# Designing a minibinder for ribosomal protein uS8

The target is small ribosomal subunit protein uS8 from Brucella canis.

Target sequence: MSVSDPLGDMLTRIRNAVGRKKTKVSTPASKLRARVLDVLQAEGYIRGYTQSEFENGKAEIEIELKYYEGVPVIREITRVSKPGRRVYVSVKSIPQVANGLGISILSTPKGVMADHEAREQNVGGELLCRIF

Starting binder sequence: GEEMKEKVVKAMEELYEEIKKEKDPEKRNSLELDFFELQNILFELVDNKEFHELIDNTDIFSLSLEERIEYMEEIIKLAQ

In silico complex, binder last:
Amino acid sequence: MSVSDPLGDMLTRIRNAVGRKKTKVSTPASKLRARVLDVLQAEGYIRGYTQSEFENGKAEIEIELKYYEGVPVIREITRVSKPGRRVYVSVKSIPQVANGLGISILSTPKGVMADHEAREQNVGGELLCRIF
Amino acid sequence: GEEMKEKVVKAMEELYEEIKKEKDPEKRNSLELDFFELQNILFELVDNKEFHELIDNTDIFSLSLEERIEYMEEIIKLAQ
Repeated sequence: MSVSDPLGDMLTRIRNAVGRKKTKVSTPASKLRARVLDVLQAEGYIRGYTQSEFENGKAEIEIELKYYEGVPVIREITRVSKPGRRVYVSVKSIPQVANGLGISILSTPKGVMADHEAREQNVGGELLCRIF
Repeated sequence: GEEMKEKVVKAMEELYEEIKKEKDPEKRNSLELDFFELQNILFELVDNKEFHELIDNTDIFSLSLEERIEYMEEIIKLAQ
């Protein structure tokens, strides 16, 4: 049996859907996925998402992708910390993405947040992904 | 080597004890991150499937403080 990376799977689905210029993409629901999507929406990278629960008890998230003049707003989305190679950063070690034009998303004891928010709250954590 | 592993485990044990006593959330966050950086080093040194699987399957910061402390104890145990 293989170990899955649920967050990485969601990011791959987004990347693939963006490459095919889809307006929406689905992923299984989870708290971590939803928290990452909250940050993406707040930072303007997606239009939003909705979560639904089906009769069999399964929950899914539908993500509404964002484009400007035919170009995806998410230009790159990359998993950083993953099973087999976790990445933890202190506040001082939080990298900038594209000289501040992009963001990183961290999981911290104060919640899942973008790099600028983590610096403001003076917390470090697990470096989940980067977006440009 | 075995000498490096023992040094890293000892440092992690000391951090674990400090983390348990630290009341300031910012100082504790810094100590926890130091623990997890040493864990990354240990990941390359420890040949133990349970150790690697625990690390790979745990979303650390979705755990409560108490749960993270229990996790750290188990990591130290499995590294030995």

Every structure and binding outcome here comes from prediction, and none from measurement.

## Trial 1: A11G, N29E, Q39I

Problem: The starting design is the first incumbent, the design to beat. Its N29 hydrogen-bonds to the backbone of target G124, its Q39 grazes target Y88, and its A11 has no steady target contact. What do A11G, N29E and Q39I do together?

Solution: Predicted binding is essentially unchanged, so the incumbent stays. Binder E29 rests against target P109, and binder I39 against target Y88. Hydrogen bonds to target G124 and N122 give way to others with S90, S93 and Y88, so gains and losses may cancel.

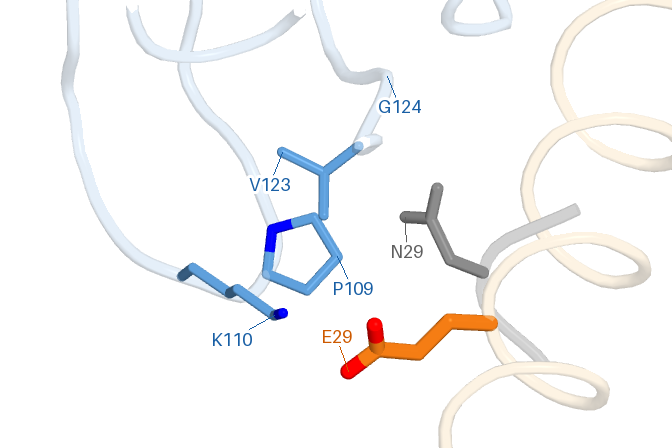
N29E is shown with the old side chain gray, the new one orange, and target P109, K110, V123 and G124 blue. Dashes in these pictures mark polar contacts in a single prediction; only those that persist from model to model count as bonds in the text.

## Trial 2: N57D

Problem: Binder N57, in helix 3, only brushes target R86. Does the acidic substitution N57D help?

Solution: Predicted binding is improved, and N57D is carried forward. Binder D57 has no steady target contact, but the backbone of binder I55 gains a hydrogen bond to target R86. The benefit may be indirect, perhaps from negative charge near that arginine.

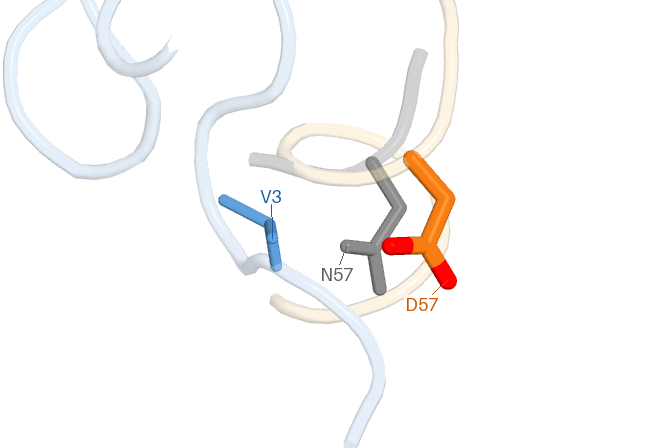
N57D is shown with target V3.

## Trial 3: L33E

Problem: Binder L33, in helix 2, lies against target S90, G124 and G125. How does the charged replacement L33E fare?

Solution: It is slightly inferior by the score and is set aside. Binder E33 hydrogen-bonds to the backbone of target V91 and G124, but the pose shifts, and binder E26 and N29 lose their bonds to target N122 and G124. The new bonds may not repay those losses and the cost of partly burying a charge.

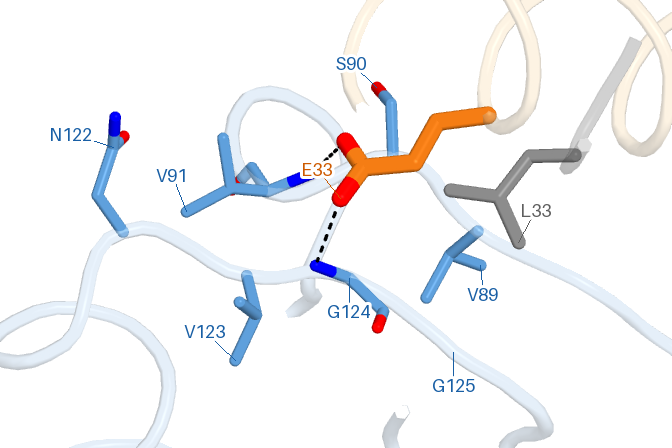
L33E is shown with target S90, V91, N122, G124 and G125.

## Trial 4: S30K, I60P, S62M

Problem: In the binder's loop, I60 lightly touches target Y88 and E126, and binder S62 just reaches target R35. Binder S30, in helix 2, has no lasting target contact. What follows from S30K, I60P and S62M?

Solution: The set is computed to be slightly favorable and gives the new incumbent. Binder M62 nestles against target K31, L32 and R35, while binder K30 and P60 add no contacts. The backbone of binder T58 gains a hydrogen bond to target R86, and binder D59 loses its packing with target L32. Methionine's longer nonpolar reach plausibly helps, though its effect is not isolated.

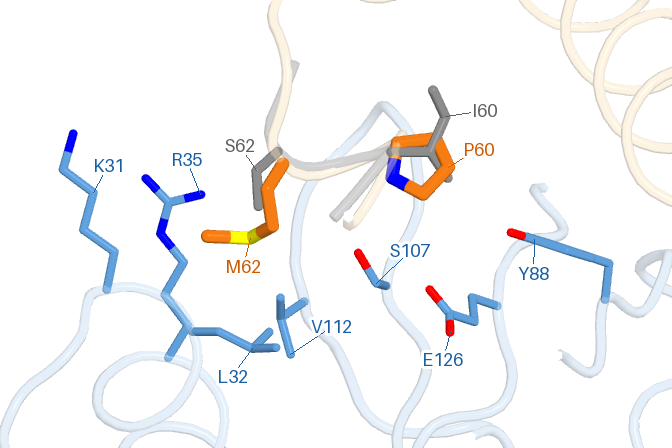
S62M and I60P are shown with target K31, L32, R35, Y88 and E126.

## Trial 5: F36W

Problem: Binder F36, in helix 2, sits against target Y88. What does the larger ring of F36W do?

Solution: Predicted binding is greatly reduced, and phenylalanine stays. Tryptophan still meets target Y88, but binder I55 loses its bond to target R86, and binder D56 its packing against target P83. The extra bulk may disturb how helix 3 sits.

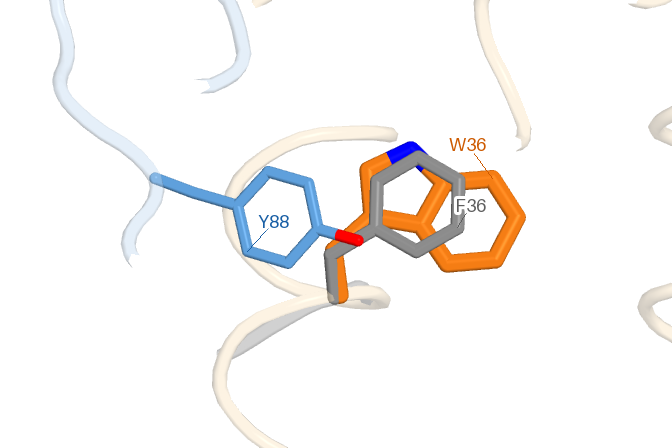
F36W is shown with target Y88.

## Trial 6: F36M, N40W, I55E

Problem: Binder F36 contacts target Y88, binder N40 hydrogen-bonds to the backbone of target R86, and binder I55 bonds to that arginine through its own backbone. How do F36M, N40W and I55E compare?

Solution: The variant is far inferior by the score and is dropped. The binder cannot be placed reliably on the target, so contacts cannot show which substitution is responsible.

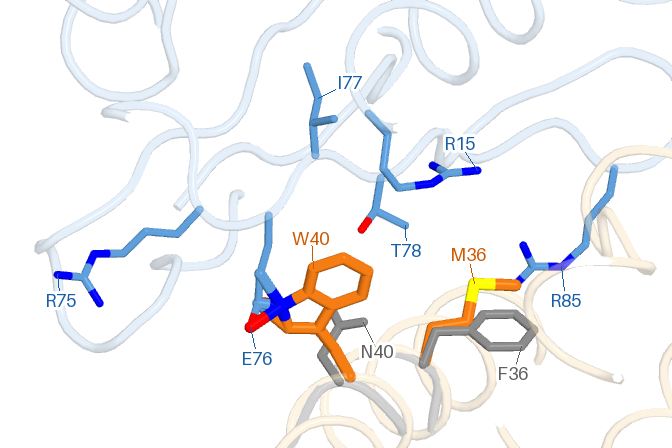
N40W and F36M are shown with target R15, R75, E76, I77, T78 and R85, with the old binder overlaid on the new pose.

## Trial 7: D59R

Problem: Binder D59, in the loop, forms a salt bridge with target R86 but lies near the similarly charged target E126. What happens when D59R reverses its charge?

Solution: Predicted binding is slightly improved, making this the incumbent. Binder R59 forms a salt bridge with target E126 and leans on target L32. These gains appear to just outweigh its repulsion from target R86 and the loss of the backbone bonds from binder I55 and T58.

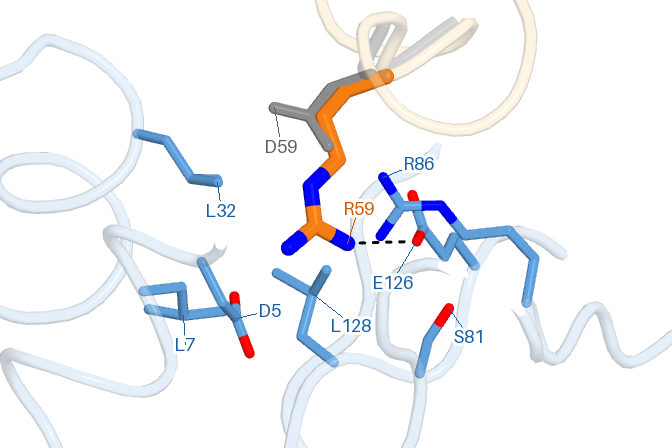
D59R is shown with target L32, R86 and E126.

## Trial 8: E26V, I55V, R59V

Problem: Binder E26 hydrogen-bonds to target N122, binder I55 now only skims target R86, and binder R59 pairs with target E126. What comes of E26V, I55V and R59V?

Solution: The variant is slightly superior by the score, and all three valines are kept. Binder V26 and V59 make only glancing contacts, and binder F61 eases off target Y88, but the backbones of binder V55 and T58 regain their bonds to target R86. A neutral residue may suit position 59, between opposite target charges, although the credit cannot be divided.

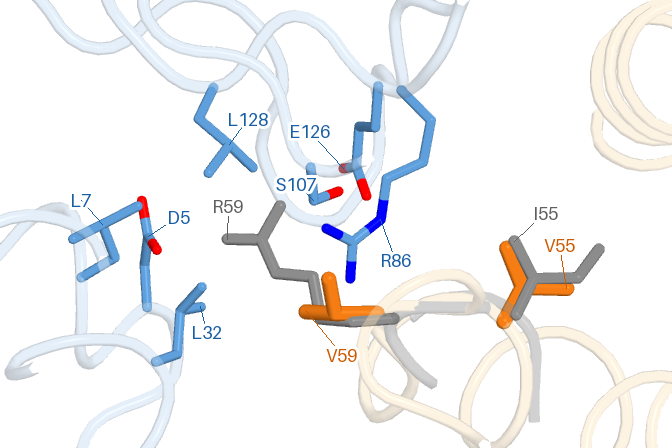
R59V and I55V are shown with target L32, R86, S107 and E126.

## Trial 9: D56T

Problem: Binder D56, in helix 3, rests on target P83 and hydrogen-bonds to the backbone of target G84, while its own backbone bonds to target R86. How does D56T fare?

Solution: The substitution is computed to be unfavorable, so aspartate remains. Of those contacts, threonine keeps only the backbone bond, and binder V55 loses its bond to target R86. The branched side chain probably cannot reproduce aspartate's fit against this target loop.

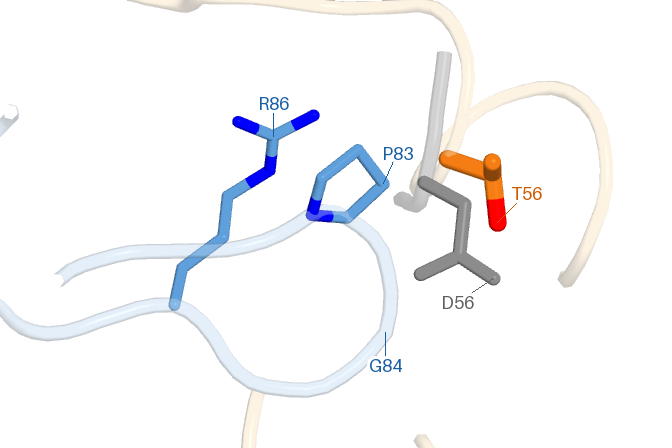
D56T is shown with target P83, G84 and R86.

## Trial 10: N40K

Problem: Binder N40, in helix 2, hydrogen-bonds to the backbone of target R86. What is the effect of N40K?

Solution: Predicted binding is sharply reduced, and the incumbent stands. Lysine loses the bond and scarcely contacts target R86, though binder Q39 gains a hydrogen bond to target Y88. A short neutral amide likely suits this spot better than a long, positive side chain beside an arginine.

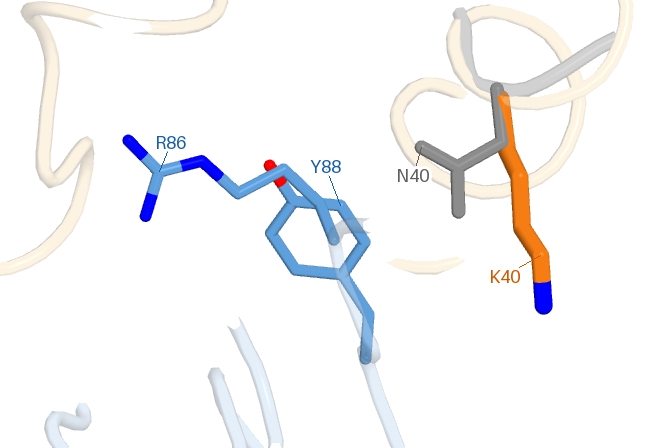
N40K is shown with target R86 and Y88.

## Trial 11: Q39E

Problem: Binder Q39, in helix 2, makes only faint contact with target Y88. Does the similarly shaped Q39E matter?

Solution: It is computed to be strongly unfavorable and is discarded. No dependable bound arrangement emerges. Negative charge may be poorly tolerated here, but glutamine's faint contact does not explain so large an effect.

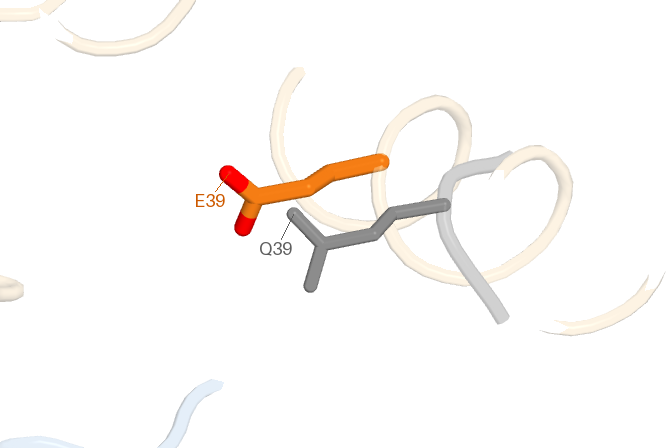
Q39E is shown with the old binder overlaid on the new pose and no target residue near enough to draw.

## Trial 12: E14K, D34E, F43Y

Problem: Binder F43, in helix 2, covers target G84, while binder E14 and D34 have no steady target partners. What do E14K, D34E and F43Y change?

Solution: Predicted binding is about the same, and the incumbent is retained. Binder Y43 still covers target G84, suggesting that either aromatic ring serves. Added packing elsewhere, against target Y88 and G124, brings no evident gain.

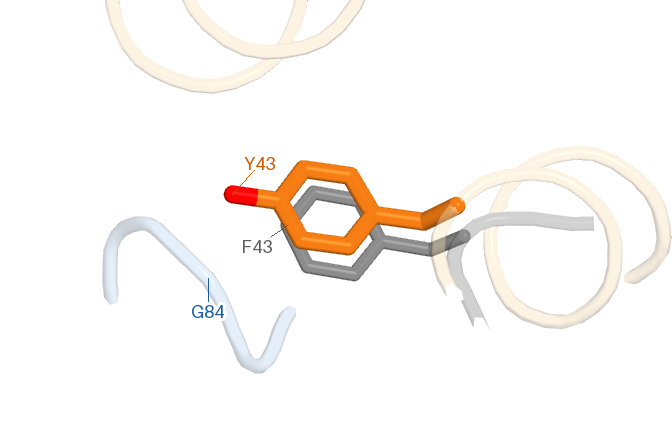
F43Y is shown with target G84.

## Trial 13: F36W, D56V, F61Y

Problem: Binder F36 meets target Y88, and binder D56 engages target P83, G84 and R86. In the loop, binder F61 lies across target S107, T108, P109 and G125. How do F36W, D56V and F61Y perform together?

Solution: Far inferior by the score, the variant is left behind, and its placement is uncertain. F36W alone and another replacement of binder D56 are each computed to be unfavorable, so tyrosine at position 61 cannot be judged separately.

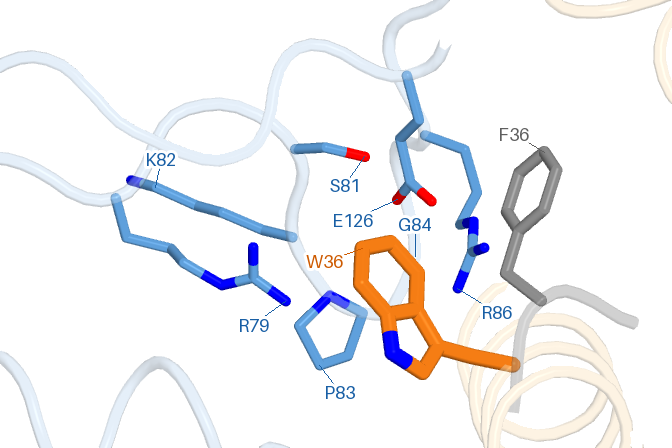
F36W is shown with target R79, S81, K82, P83, G84, R86 and E126, with the old binder overlaid on the new pose.

## Trial 14: E32L, V59N, M62F

Problem: Binder E32 grazes target P109, binder V59 brushes target L32, R86, S107 and E126, and binder M62 fits against target K31, L32 and R35. What results from E32L, V59N and M62F?

Solution: Predicted binding is much reduced, and none is kept. The modelled complex is too uncertain to read contacts from. A rigid ring may fit less well than flexible methionine, but either other substitution could be responsible.

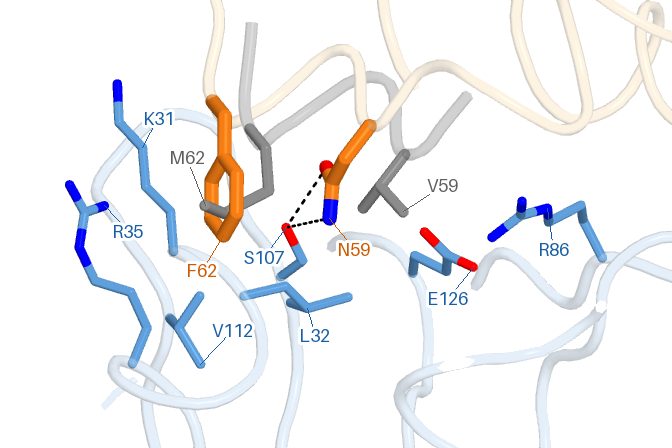
M62F and V59N are shown with target K31, L32, R35, R86 and E126.

## Trial 15: V26H, N29R, T58W

Problem: Binder V26 just reaches target N122, binder N29 touches target P109 and bonds to the backbone of target G124, and the backbone of binder T58 bonds to target R86. What do V26H, N29R and T58W bring?

Solution: The combination is computed to be highly unfavorable, so the incumbent holds. No trustworthy pose is found. All three side chains grow, making crowding a possible but unconfirmed cause.

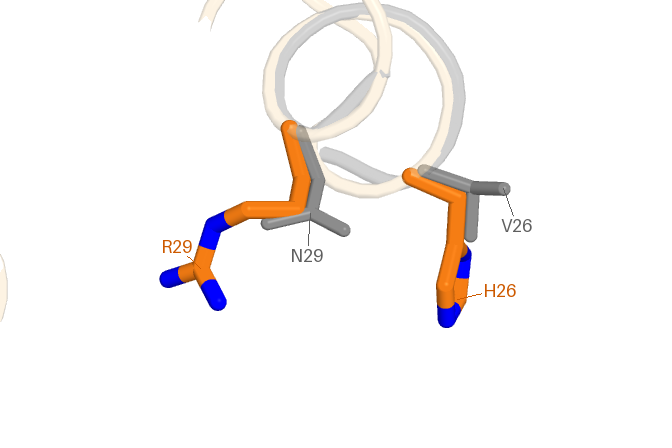
N29R and V26H are shown with the old binder overlaid on the new pose and no target residue within drawing range.

## What the predictions favor

The best design comes from trial 8 and is far superior to the start by the score. It carries E26V, S30K, I55V, N57D, D59V, I60P and S62M.

Final binder sequence: GEEMKEKVVKAMEELYEEIKKEKDPVKRNKLELDFFELQNILFELVDNKEFHELVDDTVPFMLSLEERIEYMEEIIKLAQ

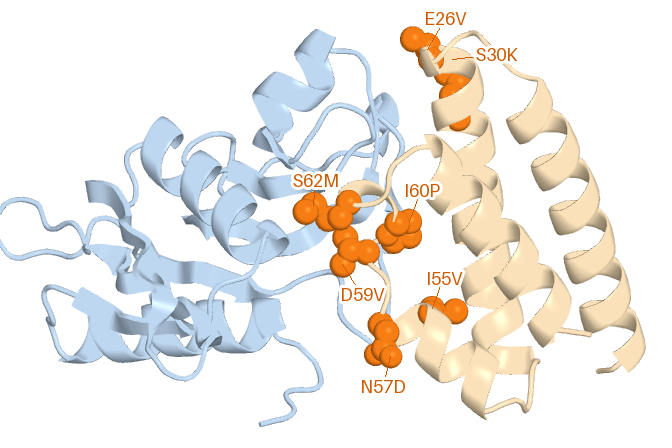
The final complex is shown with the target pale blue, the binder pale orange, and side chains that differ from the start as orange spheres.

Along binder helix 2, the predictions favor nonpolar packing combined with short amides that bond to the target's backbone. Binder L33 covers target S90, G124 and G125, binder F36 meets target Y88, and phenylalanine or tyrosine at binder position 43 covers target G84. Binder N29 and N40 bond to target G124 and R86, respectively.

In helix 3 and the following loop, they favor binder D56 against target P83 and G84, with the backbone of binder positions 55, 56 and 58 holding target R86. Aspartate is preferred to asparagine at binder position 57, and a small neutral side chain appears to suit 59. Aromatic binder F61 lies across target S107 to P109, and flexible binder M62 extends the interface to target K31, L32 and R35.

The predictions argue against tryptophan at binder position 36, glutamate at 39, lysine at 40, threonine at 56 and, more mildly, glutamate at 33.